The target was a DUF411 domain-containing protein from Pseudoalteromonas, and the sequence used may represent a single domain of it. Its site comprised two strands and the helices and loops around them. The starting design, a 63-residue minibinder, paired its own strand with both target strands and laid its first helix alongside. All structures and binding outcomes here came from a predictive model, and none was measured.

Target sequence: MITGRLQWIAHLSENNIQTKAINVNDMGTIKSQYQIKPNMRSCHTAVSADGFVFEGHVPAKHIKQFLAEQHPEKTIGLSVPAMPAGTPGMEMGDRFYKYNIEMLTHDLQQNTYKHISKYAEQF

Starting binder sequence: QESWRRRRRRNRRRFLRVLRRLKREQGVEDLNFFLNEDDDDDGVRIVVFFDDSDDDFFSSLSS

The predicted pose of the binder on its target:
């Protein structure tokens, strides 16, 4: 039985992103330490070796794009809040709901990094 | 730019502090994954933190 998290990890591996999954007792503490606002949270929290956050089912394409760019000083990372159907690892038949990949920042600004209007844009 | 490099160093320091805490409290091992011990590794590396105690919540959302 494969969870959505495990399928997301497989999606990352297919795109040359190496992962290590760590089971923790205190996800709330992790999310608070990275200053992830509650409305930006998902089930899992991923962090790159450079310390940037990828919250939830962020497509590997956008993880790579983000890490190749320079960003403003207060940038934390990216989030796909909750678990929208059709995101990588959340494929549920033909269901796909448009969603935003949000920029996580230390300030109170909520900036969309990318709007995803079609399933194929994730790849 | 120098502010980008300072930010990256600060972010990495926080990340390593989190990992050291988890090693101390939960016995998390194999942190060498992030210390770049392999010669051939030029890919992106990401640690994924998850919590199994919320399986009921996760299962209802994913089904």
């Amino acid at each position: 039985m494969i969870t959505g998290r495990l399928q997301w990890i497989a999606h990352l591996s297919e795109n040359n992103i190496q992962t290590k999954a760590i089971n923790v007792n205190d996800m709330g503490t992790i999310k608070s330490q990275y200053q992830i606002k509650p409305n930006m949270r998902s089930c899992h929290t991923a962090v790159s070796a450079d310390g940037f956050v990828f919250e939830g089912h962020v497509p590997a394409k956008h993880i790579k794009q983000f890490l190749a760019e320079q960003h403003p000083e207060k940038t934390i990372g990216l989030s796909v809040p909750a678990m929208p159907a059709g995101t990588p690892g959340m494929e549920m038949g033909d269901r796909f709901y448009k969603y935003n990949i949000e920029m996580l920042t230390h300030d109170l600004q909520q900036n969309t990094y990318k709007h995803i209007s079609k399933y194929a844009e994730q790849f | 730019q120098e502010s980008w490099r300072r930010r990256r160093r600060r972010n990495r320091r926080r990340f390593l502090r989190v990992l050291r805490r988890l090693k101390r409290e939960q016995g998390v091992e194999d942190l060498n994954f992030f210390l770049n011990e392999d010669d051939d590794d030029d890919g992106v590396r990401i640690v994924v933190f998850f919590d199994d105690s919320d399986d009921d919540f996760f299962s209802s959302l994913s089904s």

## Variant 1

With W4F, F15Q and E29K, predicted binding was essentially unchanged from the start. In the first helix, F4 kept contact with target Q70 and H71 but lost F52. Q15 traded packing on target V47, A49 and G51 for a hydrogen bond to the A49 backbone, while position 29 remained unengaged. The edits were not kept.

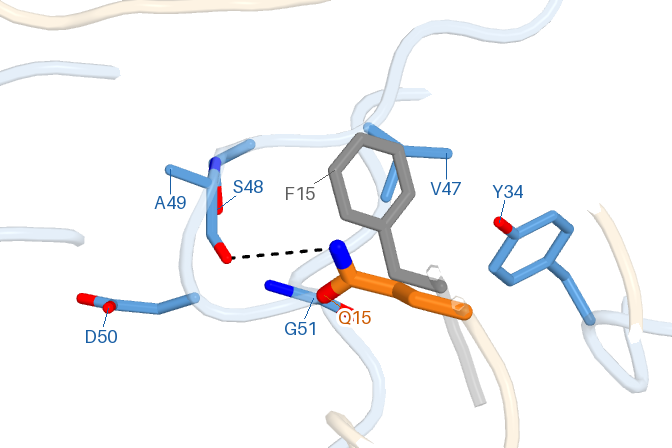
F15Q near target V47, A49 and G51, with the old side chain gray, the new one orange and target residues blue. Here and below, any dashes link polar atoms that lie close in one sampled model; the discussion ignores those that don't recur across predictions.

## Variant 2

S3T, V44I and D51N also made little difference to predicted binding and were discarded. Just before the strand, the larger I44 added target K64 to its contacts with I17 and L67. N51 exchanged packing on target M27 for a hydrogen bond to the V24 backbone, and position 3 stayed peripheral.

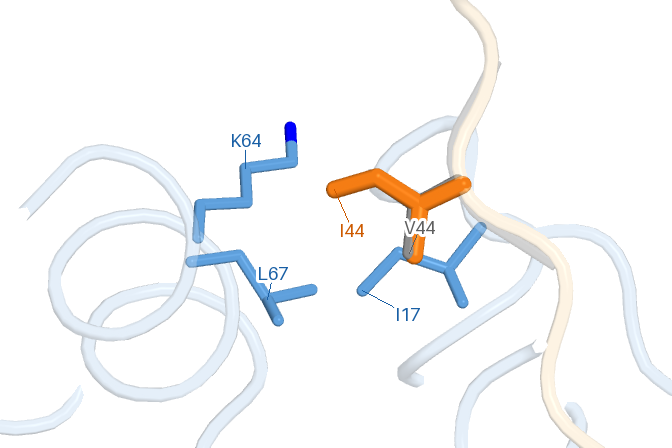
V44I beside target I17, K64 and L67.

## Variant 3

The variant carrying V18L, V48I and D52S was predicted to bind better and became the best design so far. On the strand, I48 retained target W8, I9 and H44 and reached T19 and A21 in place of R5, perhaps filling this largely nonpolar pocket more fully. S52 still hydrogen-bonded to target N23, whereas L18 only grazed Y34, which valine had packed against. No edit could be credited alone.

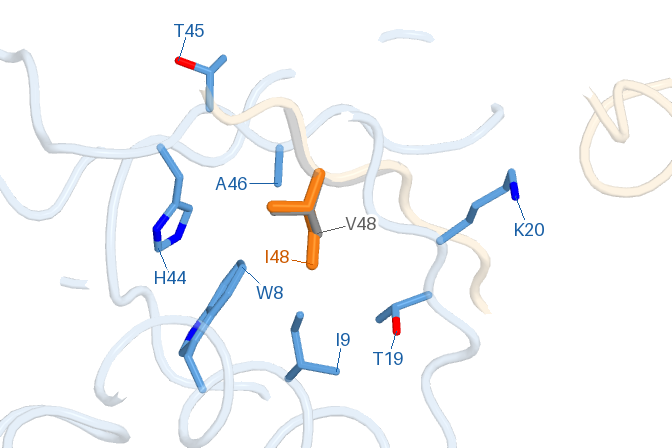
V48I among target W8, I9, T19 and H44.

## Variant 4

F15L, V44P and V47A left the design about as likely to bind, by the model, and were not retained. L15 lost target G51, while P44 preserved valine's contacts. Binder A47 gave up packing on target I22 and V47 but kept its backbone pairing, suggesting that the backbone mattered most there.

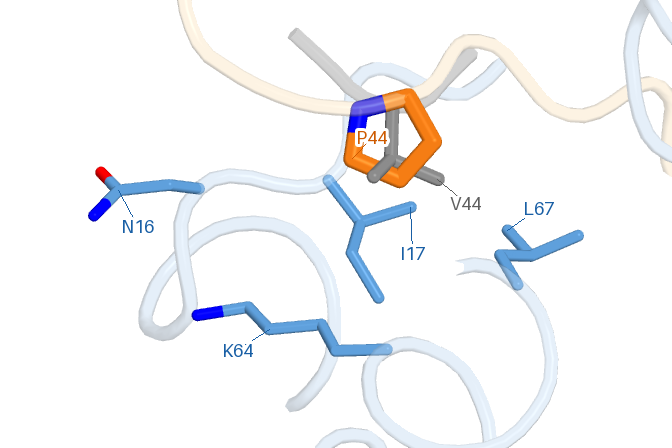
V44P beside target I17 and L67.

## Variant 5

After W4Y, N11M and F49L, predicted binding was level with the best design so far, which stayed in place. Y4 packed only on target Q70, while M11 reached F52, which position 4 had released. L49 lost target V24 and V47 but still covered the hydrophobic I22, M27 and I30.

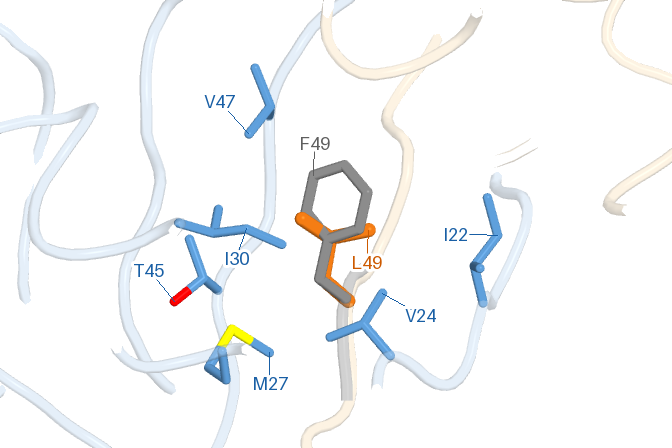
F49L facing target I22, M27 and I30.

## Variant 6

F15L, F49Y and D51N were predicted to weaken binding and were dropped. L15 again lost target G51, and N51 made little contact. Y49 lost target V24 and brought a hydroxyl to a hydrophobic patch. Since the other edits had appeared in neutral variants, the tyrosine was the likeliest cause.

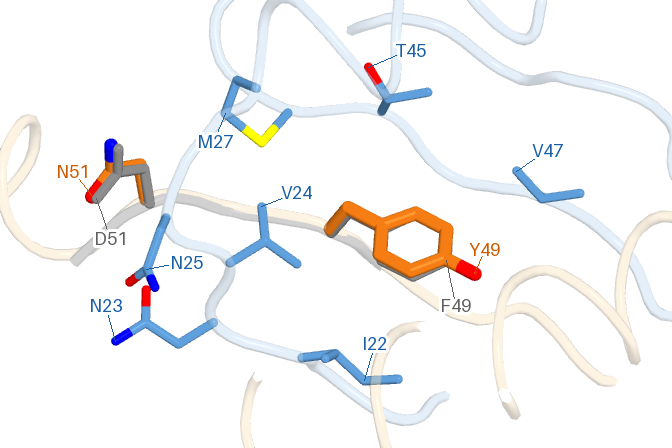
F49Y and D51N near target I22, N23, V24 and M27.

## Variant 7

By the model, N11L, V28I and F49P made binding less likely, so none was kept. L11 shifted from target G51 to F52, and I28 stayed on I22. P49 lost packing on target I22 and V47 as well as the backbone bond to T45. Proline has no amide hydrogen to donate, which plausibly disrupted strand pairing.

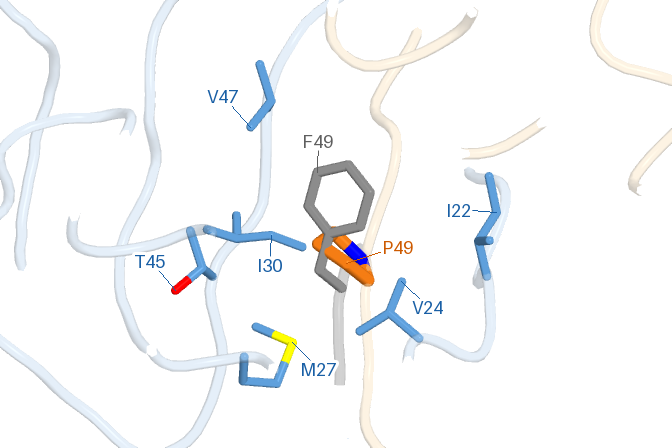
F49P near target I22, M27, T45 and V47.

## Variant 8

Predicted binding was worse with R8F, F15I and F50M, which were set aside. F8 could not form arginine's salt bridge with target D50, and I15 touched only V47. M50 kept its backbone bonds but no longer packed on target I22 and N23. Any of these losses could have contributed.

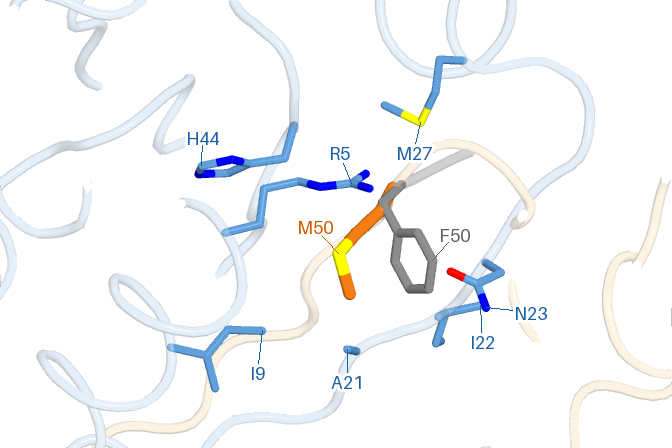
F50M near target R5, A21, I22 and N23.

## Variant 9

W4Y, R7I and S60A improved predicted binding, giving a new best design so far. Y4 lost target F52 but held Q70 and H71 and hydrogen-bonded to the E69 backbone, a bond absent in variant 5. I7 still packed on target E73 without arginine's hydrogen bonds, and A60 made no lasting contact. Tyrosine's new bond may have helped, although its effect was not isolated.

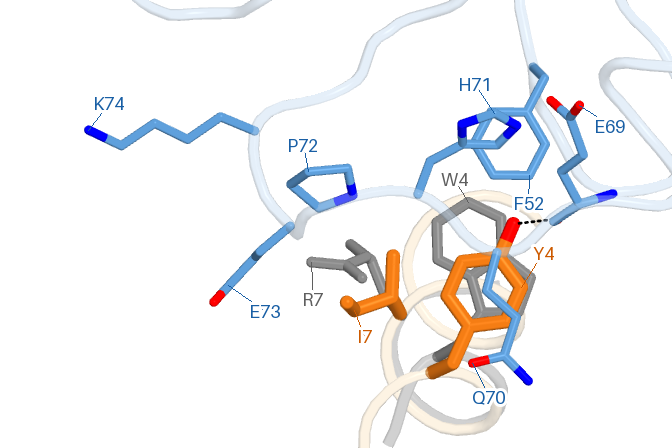
W4Y and R7I along target E69, Q70, H71 and E73.

## Variant 10

The combination of F34N, F50L and F58L was predicted to bind worse and was not adopted. The small, polar N34 abandoned the ring's packing on target Q18, T19 and K20, the clearest loss. L50 kept the contacts that phenylalanine had made in the best design so far, and L58 lost only a marginal touch.

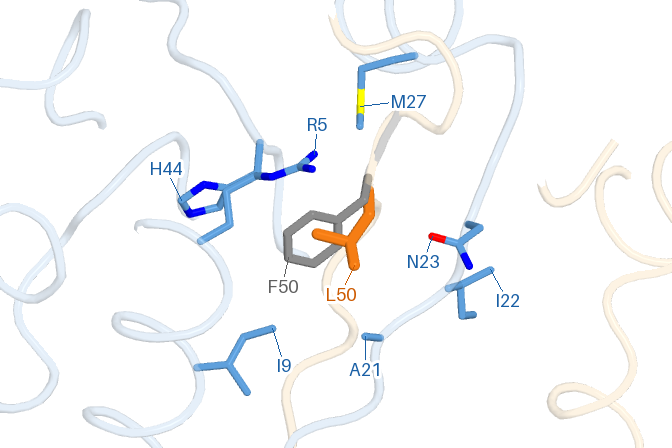
F50L near target R5 and A21.

## Variant 11

V28P, I48L and F58Y yielded a variant less likely to bind, by the model, and it was discarded. P28 left target I22, and Y58 made no stable contact. L48 stayed in its pocket but exchanged target T19 for R5. Leucine lacks the beta branching that favors strands, which may have added to the loss at position 28.

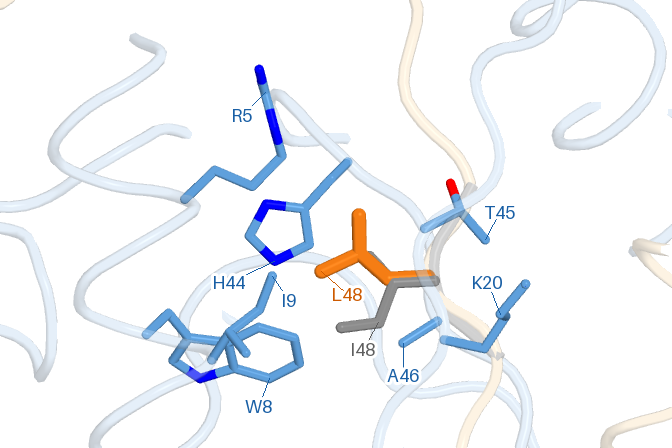
I48L among target R5, W8, I9 and H44.

## Variant 12

Predicted binding held steady with R10Y, V47A and D51K, and the edits were not carried forward. Y10 forfeited the salt bridge to target E73, while K51 gained packing and a hydrogen bond at N25, possibly compensating. Binder A47 again maintained the backbone pairing.

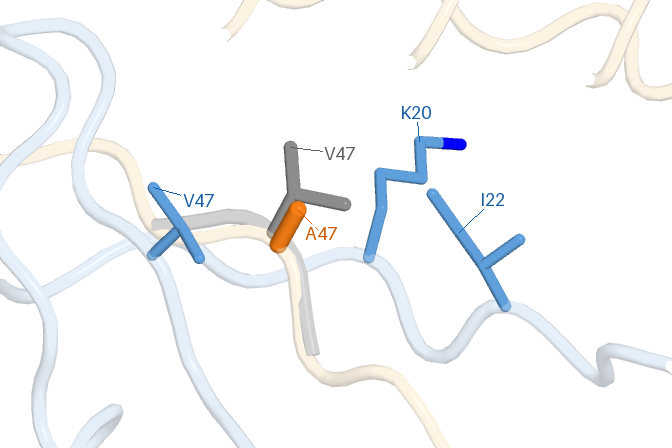
Binder V47A near target K20, I22 and V47.

## Variant 13

E29S, S52R and D55S produced no clear change in predicted binding and were not kept. S29 lost the salt bridge to target K20. The long R52 engaged target N23, V24 and N25, where serine had made only glancing contact, and S55 brushed R5 and N23. Gain and loss may have cancelled.

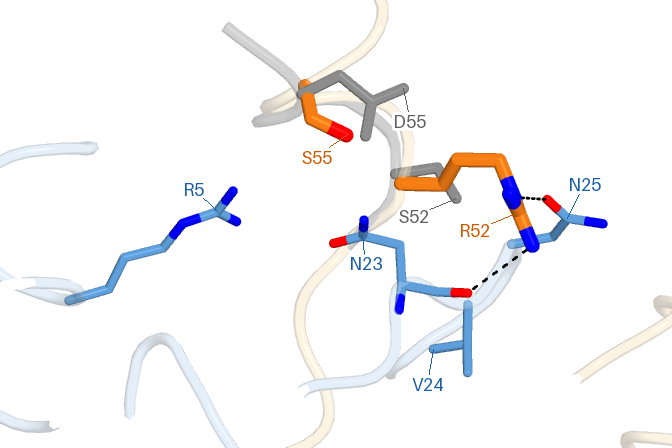
S52R and D55S near target R5, N23, V24 and N25.

## Variant 14

Restoring starting residues through Y4W, I48V and S52D gave worse predicted binding, so the best design so far stood. W4 regained target F52 but lost the bond to E69. V48 withdrew from target T19 and A21, while D52 bonded to N23 through its backbone. This supported the earlier substitutions as a group without separating them.

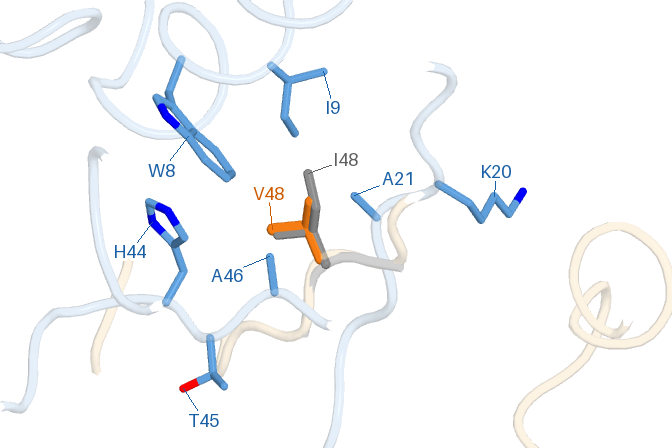
I48V among target W8, I9, A21 and H44.

## Variant 15

With Q26D, I48P and L61Y, the design was predicted to bind worse, and the edits were dropped. The shorter D26 hydrogen-bonded to target N25 but stopped packing on V24 and N25, and Y61 remained unengaged. P48 lost target H44 and the backbone bond to K20, again suggesting that proline interrupted pairing within the strand.

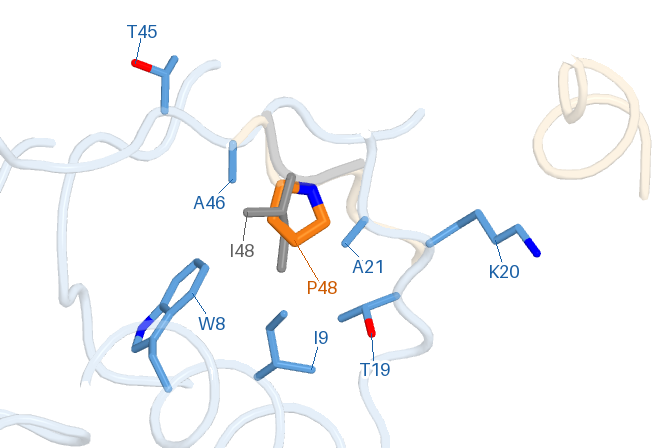
I48P near target W8, I9, T19 and K20.

## Variant 16

Y4A, R21E and F49M made binding far less likely, by the model, and were rejected. Without a ring, A4 lost target E69 and H71 and scarcely reached Q70. E21 lost a faint contact with target Q33 and reversed the charge near D26. M49 exchanged target I22 for T45 in its packing. Position 4 showed the greatest loss of contact, but the blame could have been shared.

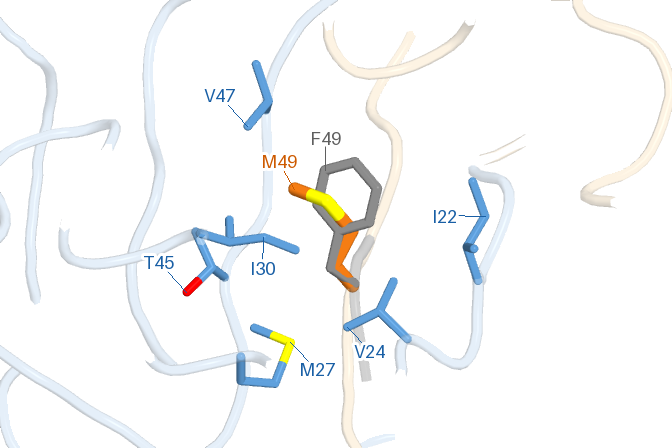
F49M facing target I22, V24, M27 and T45.

## Variant 17

L18F, D55P and F58L were predicted to bind about as well as the best design so far and were not adopted. F18 added target T29 and Q33 to its packing on I30 and Y34, but binder L22 and Q26 lost packing nearby, perhaps offsetting this. Neither P55 nor L58 engaged the target.

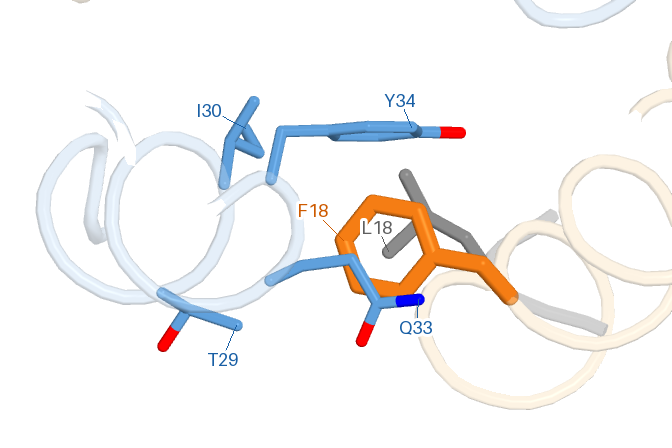
L18F against target T29, I30, Q33 and Y34.

## Variant 18

The model rated the variant with R8K, V44P and D56E more likely to bind, making it the best design so far. K8 replaced the salt bridge to target D50 with packing on D50 and F52. P44 kept target I17, L67 and the backbone bond to Q18, and E56 made no lasting contact. Proline might have stiffened the loop, but it had also appeared in a neutral variant, and the contacts did not clearly explain the gain.

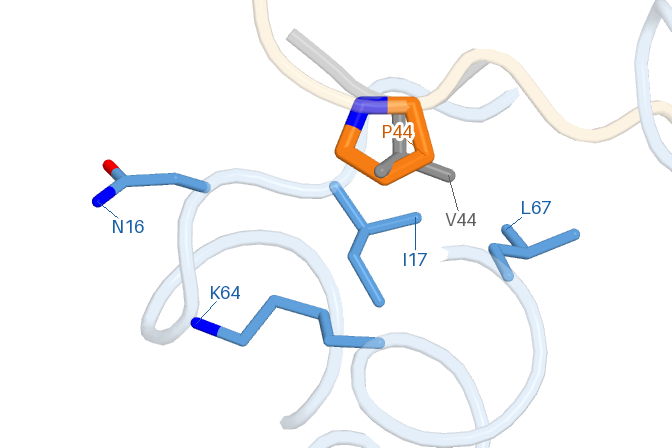
V44P near target N16, I17 and L67.

## Variant 19

Y4W, E29S and S52R were predicted to bind far worse and were not kept. W4 again traded the bond to target E69 for F52 packing. S29 lost target K20 and I22, binder L31 also left both, and R52 extended to target V24 and N25. Because E29S and S52R had been tolerated in variant 13, suspicion fell on Y4W, although the surrounding sequence differed.

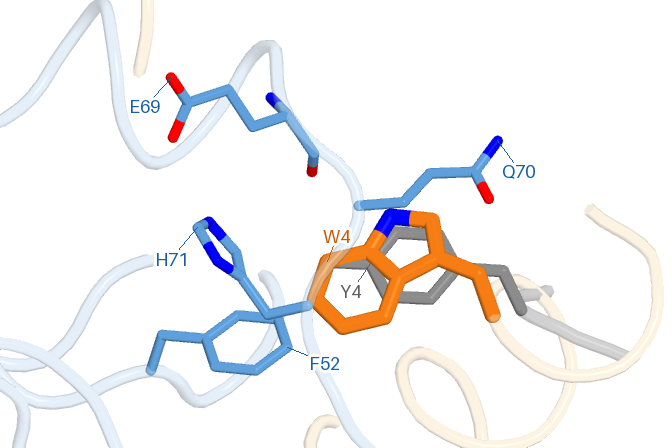
Y4W near target F52, E69, Q70 and H71.

## The resulting design

Variant 18 was the best overall and was predicted to bind far better than the start, with a confidently modelled interface. It carried W4Y, R7I, R8K, V18L, V44P, V48I, D52S, D56E and S60A.

Final binder sequence: QESYRRIKRRNRRRFLRLLRRLKREQGVEDLNFFLNEDDDDDGPRIVIFFDSSDDEFFSALSS

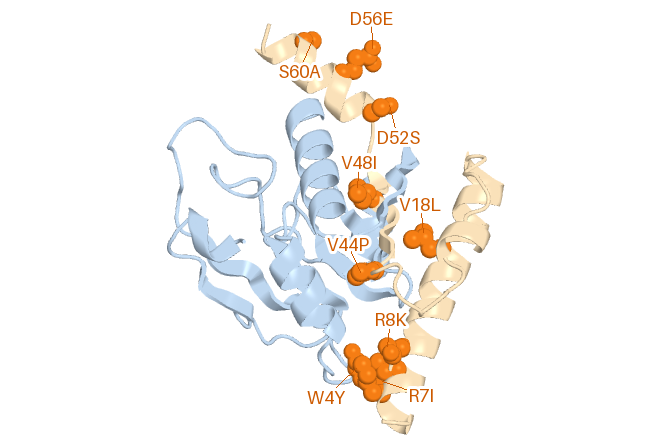
The final complex, with the target pale blue, the binder pale orange and side chains differing from the start as orange spheres.

Although edits were always tested in groups, the predictions favored a binder whose residues 44 to 50 paired with both target strands and presented hydrophobic side chains. They favored isoleucine at 48 against target W8 and I9, and phenylalanine at 49 over I22, M27 and I30, where leucine was tolerated. Phenylalanines at 34 and 50 and valine at 28 were best retained, while position 47 accepted alanine. In the first helix, tyrosine at 4 suited target E69 to H71, with lysine at 8 near D50 and hydrophobic residues at 15 and 18 covering V47 and Y34.

Proline was accommodated at 44, before the strand, but was disfavored at 48 and 49, where it broke backbone pairing. The predictions also argued against tyrosine at 49, a small polar residue at 34, and replacing tyrosine at 4 with alanine or tryptophan.